The starting design was a helical minibinder that laid its first helix against the target, a PadR N-terminal domain-containing transcription regulator from Thermoprotei, with its third helix lending support. Every structure here was modelled, and every binding outcome was predicted from those models rather than measured.

Target sequence: MFWHRRRGLKWLILYVLSKGPMTGAQIMDEIEKTSHGMWRPSPGSIYPALDALESEGLIRISRVDGWKKYYELTEEGRKAIGAMSEEDKIKEAIEQLEFSARYIVENLEKLNDEDKRKVKNILDELSKVMR

Starting design: SIDDDLHVLSLLFDVLDDEAEKTAKNEEDLKRASEILDEMGSILDKFKALSPKEKKKNAKEFFKEQKKLYKEYEKVIEESKNQ

The two are predicted to dock like this:
């Protein structure tokens, strides 16, 4: 499934629906709002994505009010978001490690001997595991 | 919340990356679009590393800069479509 790379519109829809049931228009509004007006998906892109997610069992229609269909996450949809959330946590941990390492390098003269020993031990331990 | 908005931007950048691959008429336009997205991602990563207090303090300028870069990205894509 190409969405193991996952970063397309389908994943954005799933994330927005984690906040509660929404119509297609409300999903478009929420994406526009949370992107601070940068982007609003078109109906031509959003509704095919909603159809695909429904056929894959990740969302369902929770109620219909006239022509308005309210979409919600299924249990499978919530699990998919949970798995993506764990992956994002790992990516954020790596980014934080990079930031911290750069900060330490830029401030090496401020580290005492104990600090340097701790950093060296961490680097040694990571090196063993990454081999 | 601001963390929610940052997560949405992260996902949006993936959408824009996919759009550039589908729309750019040649490798030069794809490279131009990708470079803008890379810069937007770098700025996002730096902003995410800020404390909650610093994020609130700097949020307005952060989103202003992101919107500016998005407009540059959008211009590249629109010009490519017209070639």
């Amino acid at each position: 499934m190409f969405w193991h790379r996952r970063r397309g519109l389908k994943w954005l829809i799933l994330y927005v629906l984690s906040k509660g049931p929404m119509t297609g228009a409300q999903i478009m509004d929420e994406i526009e709002k949370t992107s601070h007006g940068m982007w609003r998906p078109s109906p031509g892109s959003i509704y095919p994505a909603l159809d695909a997610l429904e056929s894959e069992g990740l969302i369902r229609i929770s109620r219909v009010d006239g022509w308005k269909k309210y979409y919600e996450l299924t249990e499978e949809g919530r699990k998919a978001i949970g798995a993506m959330s764990e992956e994002d946590k790992i990516k954020e941990a790596i980014e934080q490690l990079e930031f911290s390492a750069r900060y330490i390098v830029e401030n090496l003269e401020k580290l005492n001997d104990e600090d340097k020993r701790k950093v060296k031990n961490i680097l040694d331990e990571l090196s063993k595991v990454m081999r | 919340s601001i963390d929610d908005d940052l997560h949405v931007l992260s996902l949006l950048f993936d959408v824009l990356d996919d759009e550039a691959e589908k729309t750019a008429k040649n490798e030069e336009d794809l490279k131009r679009a990708s470079e803008i997205l890379d810069e937007m991602g770098s700025i996002l990563d730096k902003f995410k590393a800020l404390s909650p207090k610093e994020k609130k303090k700097n949020a307005k300028e952060f989103f202003k800069e992101q919107k500016k870069l998005y407009k540059e990205y959008e211009k590249v894509i629109e010009e490519s479509k017209n070639q």

The binder's Val8, Leu9, Leu11, Leu12 and Val15 covered a largely hydrophobic patch, which ran from the target's helical Trp11, Leu12 and Tyr15 to a loop carrying Met38 and Trp39. Around it, binder Asp4 and Asp5 hydrogen-bonded to target Tyr15 and His36, and binder Asp14 and Lys48 formed salt bridges with target Arg7 and Glu92. Each mutant was made from the best design so far, called the template, and compared with it.

Asp17Met changed a first-helix residue that had no steady contact with the target. The mutation left predicted affinity about where it was, and the template stayed. The methionine only brushed target Arg5, probably too lightly to matter.

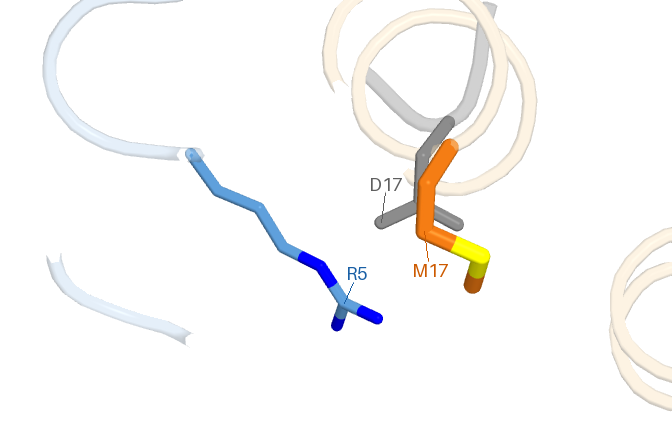
Asp17Met near target Arg5, with the old side chain in gray, the new one in orange and the target in blue. In every panel, a dashed line is a polar contact in that particular model; the discussion ignores those that don't recur across predictions.

Leu12Val + Phe63Gln altered a leucine resting on target Met38 and Trp39 and a third-helix ring lying against target His36. This mutant was expected to bind more weakly than the template. Gln63 still reached His36, but Val12 kept only Trp39, and binder Val8 lost touch with target Leu12. Despite new contacts elsewhere, thinner hydrophobic packing was a plausible cause, though either mutation could have been responsible.

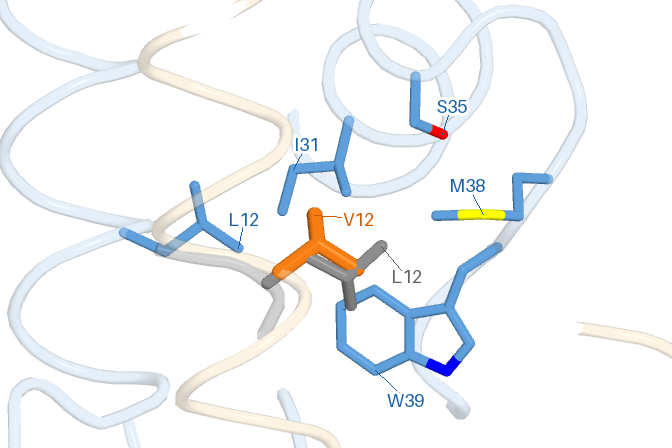
Leu12Val among target Leu12, Ile31, Ser35, Met38 and Trp39.

Leu50Lys put a charge on a binder loop, at a position with no lasting target contact. Its modelled binding was on par with the template's, and it was not kept. The lysine merely grazed target Phe99.

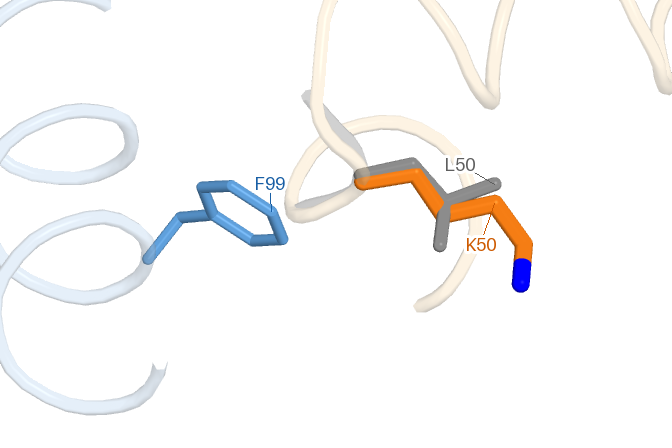
Leu50Lys near target Phe99, with the old binder laid onto the new pose.

Val8Ala + Phe63Leu trimmed both the valine nestled among target Leu12, Tyr15 and Thr34 and the ring beside target His36. The pair weakened predicted affinity sharply. No reliable bound arrangement emerged, so a loss of packing from the smaller side chains could only be inferred.

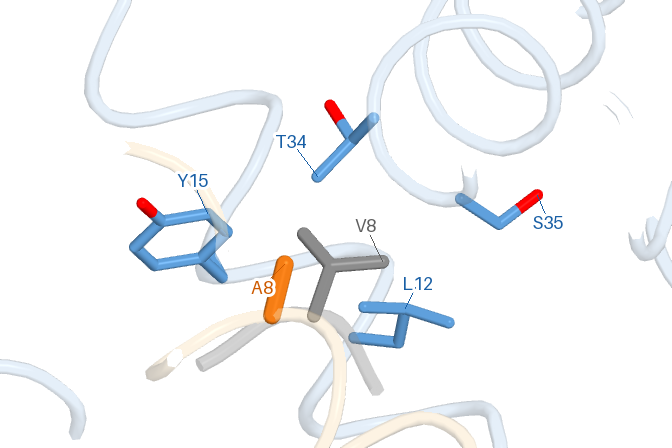
Val8Ala with target Leu12, Tyr15, Thr34 and Ser35.

Asp5Phe + Asp14Asn removed two negative charges from the first helix. Asp5 had touched target Thr34 and hydrogen-bonded to His36, while Asp14 had paired with target Arg7. The expectation for this mutant was far weaker binding than the template's. It could not be placed with confidence, and the two lost polar interactions could not be weighed separately.

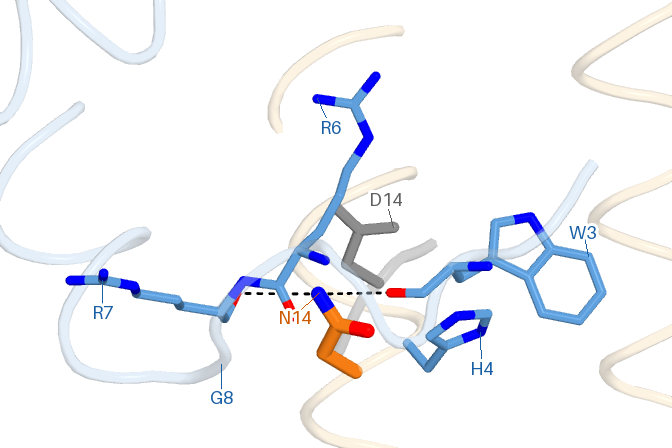
Asp14Asn with target Trp3, His4, Arg6, Arg7 and Gly8.

Val15Arg replaced the valine that sat against target Gly8 and Trp39. Computed binding fell far below the template's. The pose became uncertain, but a long, charged side chain was probably a poor match for a snug spot between a glycine and an aromatic ring.

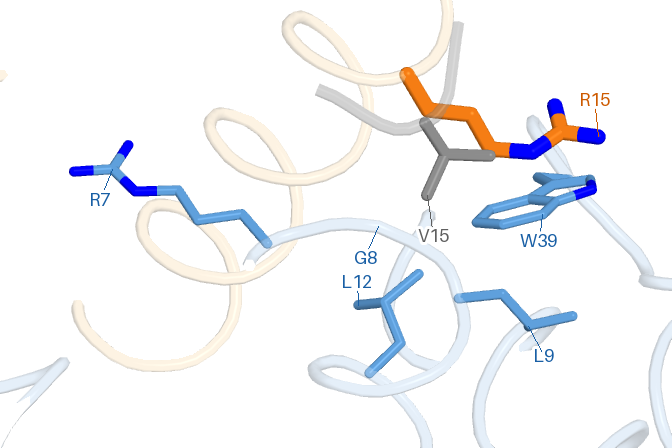
Val15Arg with target Arg7, Gly8, Leu9, Leu12 and Trp39.

Gln66Asn + Tyr70Phe changed two third-helix residues by target Met38, which the glutamine skimmed and the tyrosine leaned on. Together they lowered predicted affinity. Phe70 kept Met38 and added target Trp39, but binder Lys67 lost its hydrogen bond to the backbone of target His36, and the Lys48 salt bridge disappeared. Those polar losses may have outweighed the gains.

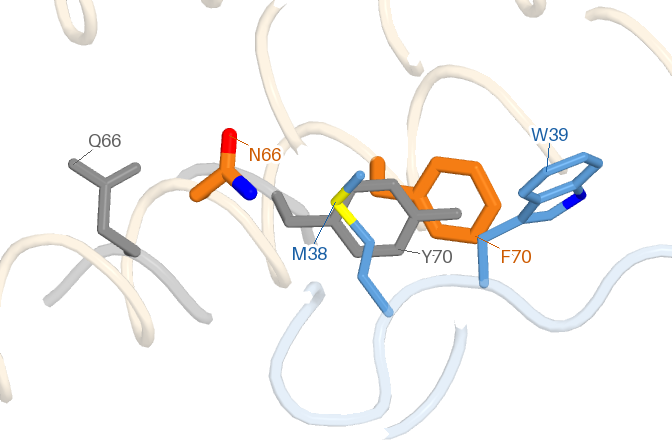
Gln66Asn + Tyr70Phe beside target Met38 and Trp39.

Asp5Leu exchanged the aspartate at target Thr34 and His36 for a hydrophobic residue of similar shape. This mutant was expected to bind far more weakly than the template. Its modelled position was unreliable, but the single change showed that Asp5 mattered, likely because a leucine side chain cannot hydrogen-bond to histidine.

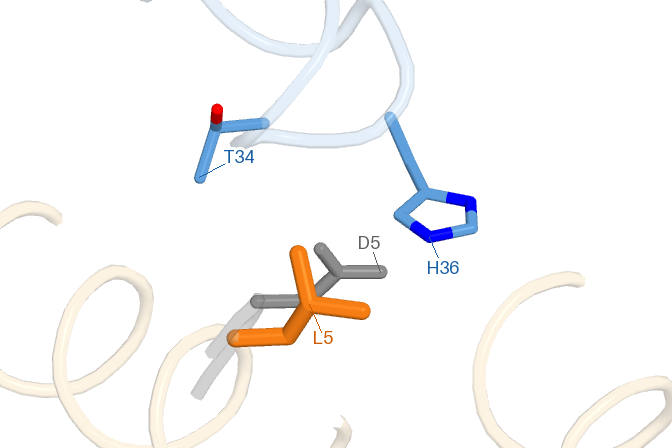
Asp5Leu beside target Thr34 and His36.

Asp5Leu + Tyr70Phe combined that same swap with removal of the hydroxyl from the ring on target Met38. Predicted binding was again much weaker than the template's. No trustworthy complex formed in the model, and Phe70 evidently could not make up for the missing aspartate.

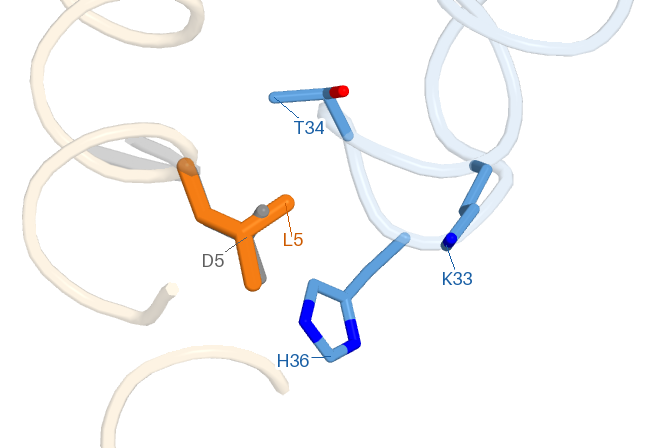
Asp5Leu with target Lys33, Thr34 and His36.

His7Leu + Leu12Glu replaced a histidine lying on target Tyr15 and the leucine covering target Met38 and Trp39. The mutations cut predicted affinity severely. There were no dependable contacts to inspect. Burying a carboxylate against methionine and tryptophan would be costly, although His7Leu may also have contributed.

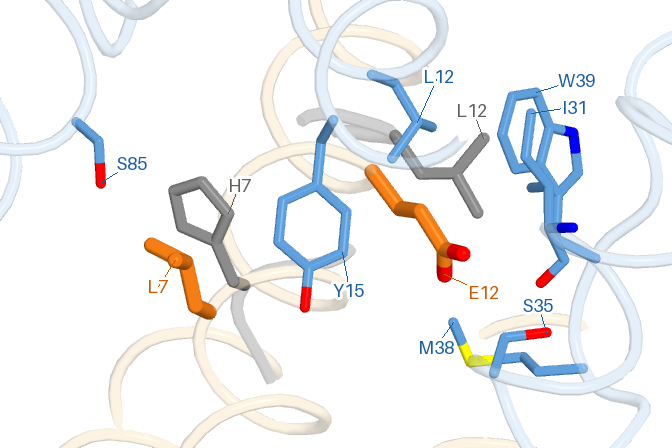
His7Leu + Leu12Glu with target residues including Leu12, Tyr15, Met38 and Trp39.

Asp5Asn + Tyr70Leu neutralized the partner of target His36 and shrank the residue on target Met38. Weaker binding than the template's was expected here. Leu70 held on to Met38, while Asn5 left His36 and hydrogen-bonded to the backbone of target Thr34. That bond may have been an inferior substitute, but the effect of losing the tyrosine ring was not isolated.

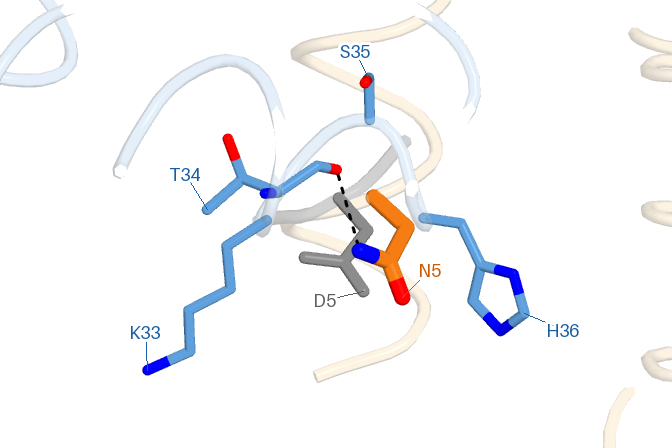
Asp5Asn with target Lys33, Thr34, Ser35 and His36.

Asp14Val + Val15Ile took away the charge facing target Arg7 and added a carbon to the side chain on target Gly8 and Trp39. Modelled binding was far weaker than the template's. The binder found no convincing placement, leaving the lost salt bridge and crowding at position 15 as possible explanations.

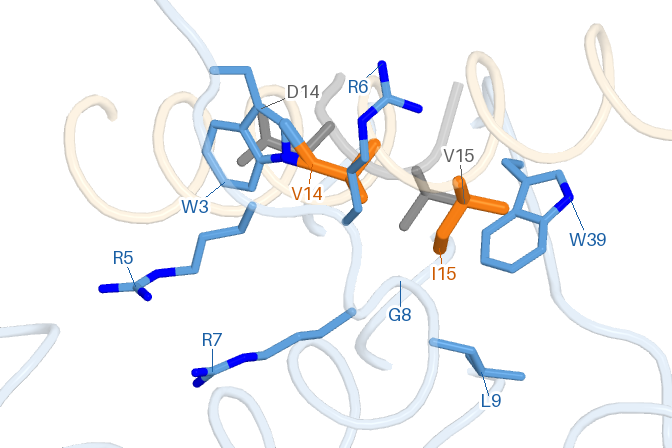
Asp14Val + Val15Ile with target residues including Arg7, Gly8, Leu9 and Trp39.

His7Gln + Leu16Phe changed the histidine on target Tyr15 and a first-helix leucine that made no consistent target contact. The pair improved predicted affinity and became the new template. Gln7 stayed on Tyr15 and hydrogen-bonded to target Asp88, while the larger Phe16 reached target Met38 and Trp39. Binder Met40 also met Met38, and binder Leu12 met the target's Leu12. Fuller coverage of the hydrophobic patch was a likely benefit, though neither mutation was tested alone.

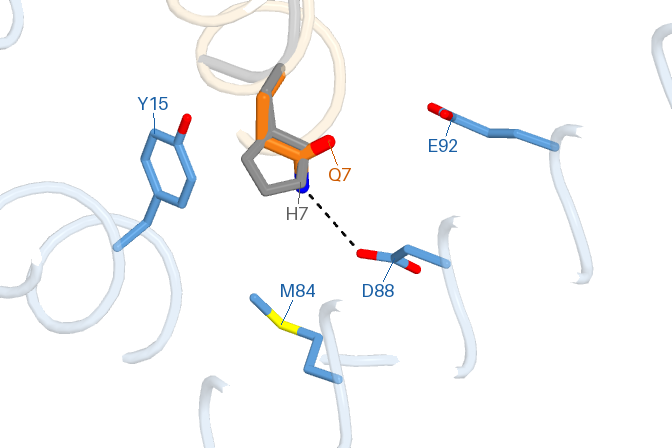
His7Gln with target Tyr15, Met84, Asp88 and Glu92.

Val15Ala, made on this new template, shortened the residue touching target Gly8 and Trp39. The mutant was expected to bind far less tightly than the template. Ala15 kept Gly8 but fell short of Trp39, and the contacts just gained by binder Leu12 and Met40 vanished. Taken with the arginine result, this suggested a site that needed a hydrophobic side chain of about valine's size.

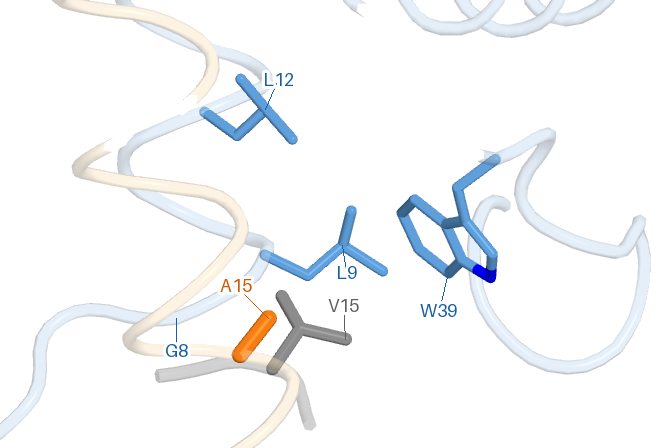
Val15Ala with target Gly8, Leu9, Leu12 and Trp39.

Asp14Thr replaced an aspartate that, in this template, no longer formed its salt bridge and only skirted target Arg5, Arg6 and Gly8. Computed binding was stronger than the template's, and the mutation was carried forward. Thr14 lay against target Arg7, hydrogen-bonded to it through the binder's backbone, and made another hydrogen bond to the backbone of Gly8. A compact side chain offering both a hydroxyl and a methyl group seemed to suit this loop better than a loosely engaged carboxylate.

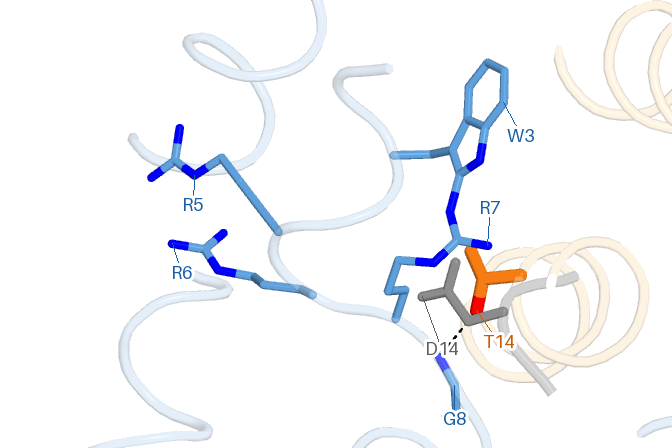
Asp14Thr with target Trp3, Arg5, Arg6, Arg7 and Gly8.

Asp5Ile put a branched hydrophobic residue in place of the aspartate that still touched target Thr34 and bonded to His36. It weakened predicted affinity and was dropped. Ile5 retained only Thr34, in keeping with the idea that the His36 hydrogen bond was what made aspartate valuable here.

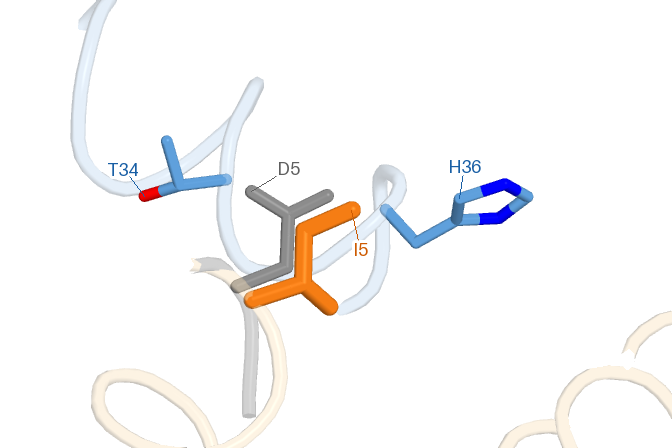
Asp5Ile beside target Thr34 and His36.

The best design overall carried His7Gln + Asp14Thr + Leu16Phe. It had a confidently modelled interface and was predicted to bind far better than the starting design.

Final design: SIDDDLQVLSLLFTVFDDEAEKTAKNEEDLKRASEILDEMGSILDKFKALSPKEKKKNAKEFFKEQKKLYKEYEKVIEESKNQ

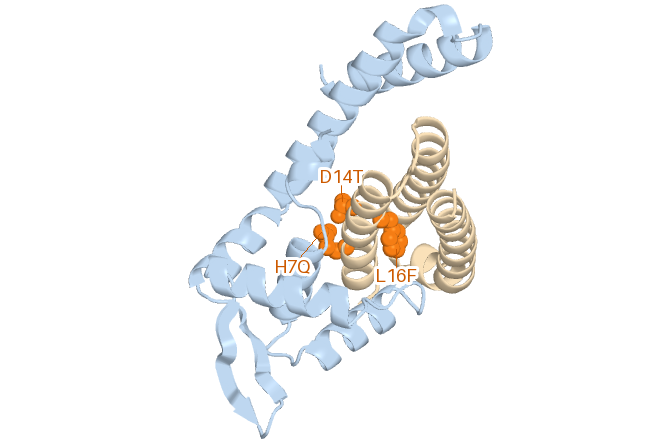
The whole final complex, with the target in pale blue, the binder in pale orange and the His7Gln, Asp14Thr and Leu16Phe side chains as orange spheres.

For this target, the predictions favored a helix with a well-filled hydrophobic face. Binder Val8 and Leu11 covered the area around target Tyr15, while Leu9, Leu12, Val15 and an aromatic Phe16 covered target Met38 and Trp39, backed by Met40 and Tyr70 from the other helices. Position 15 appeared to need a medium, nonpolar side chain, as both alanine and arginine fared very badly. Mutants that shrank Val8, Leu12 or Phe63, charged Leu12, or altered Tyr70 also lost ground, though always with a second mutation present.

At the rim, the predictions favored specific polar partners. Binder Asp5 held target His36, alongside Phe63 and Lys67, and every mutant that replaced it did worse. Asp4 and Gln7 met target Tyr15, although the glutamine's bond to target Asp88 did not persist in the final model. Position 14 did best with threonine against target Arg7 and Gly8, with binder Asp17 and Asp18 supplying the salt bridges to that arginine. The changes to avoid were those that hollowed out the hydrophobic face, put a charge into it, or traded the aspartate at position 5 for a greasy side chain.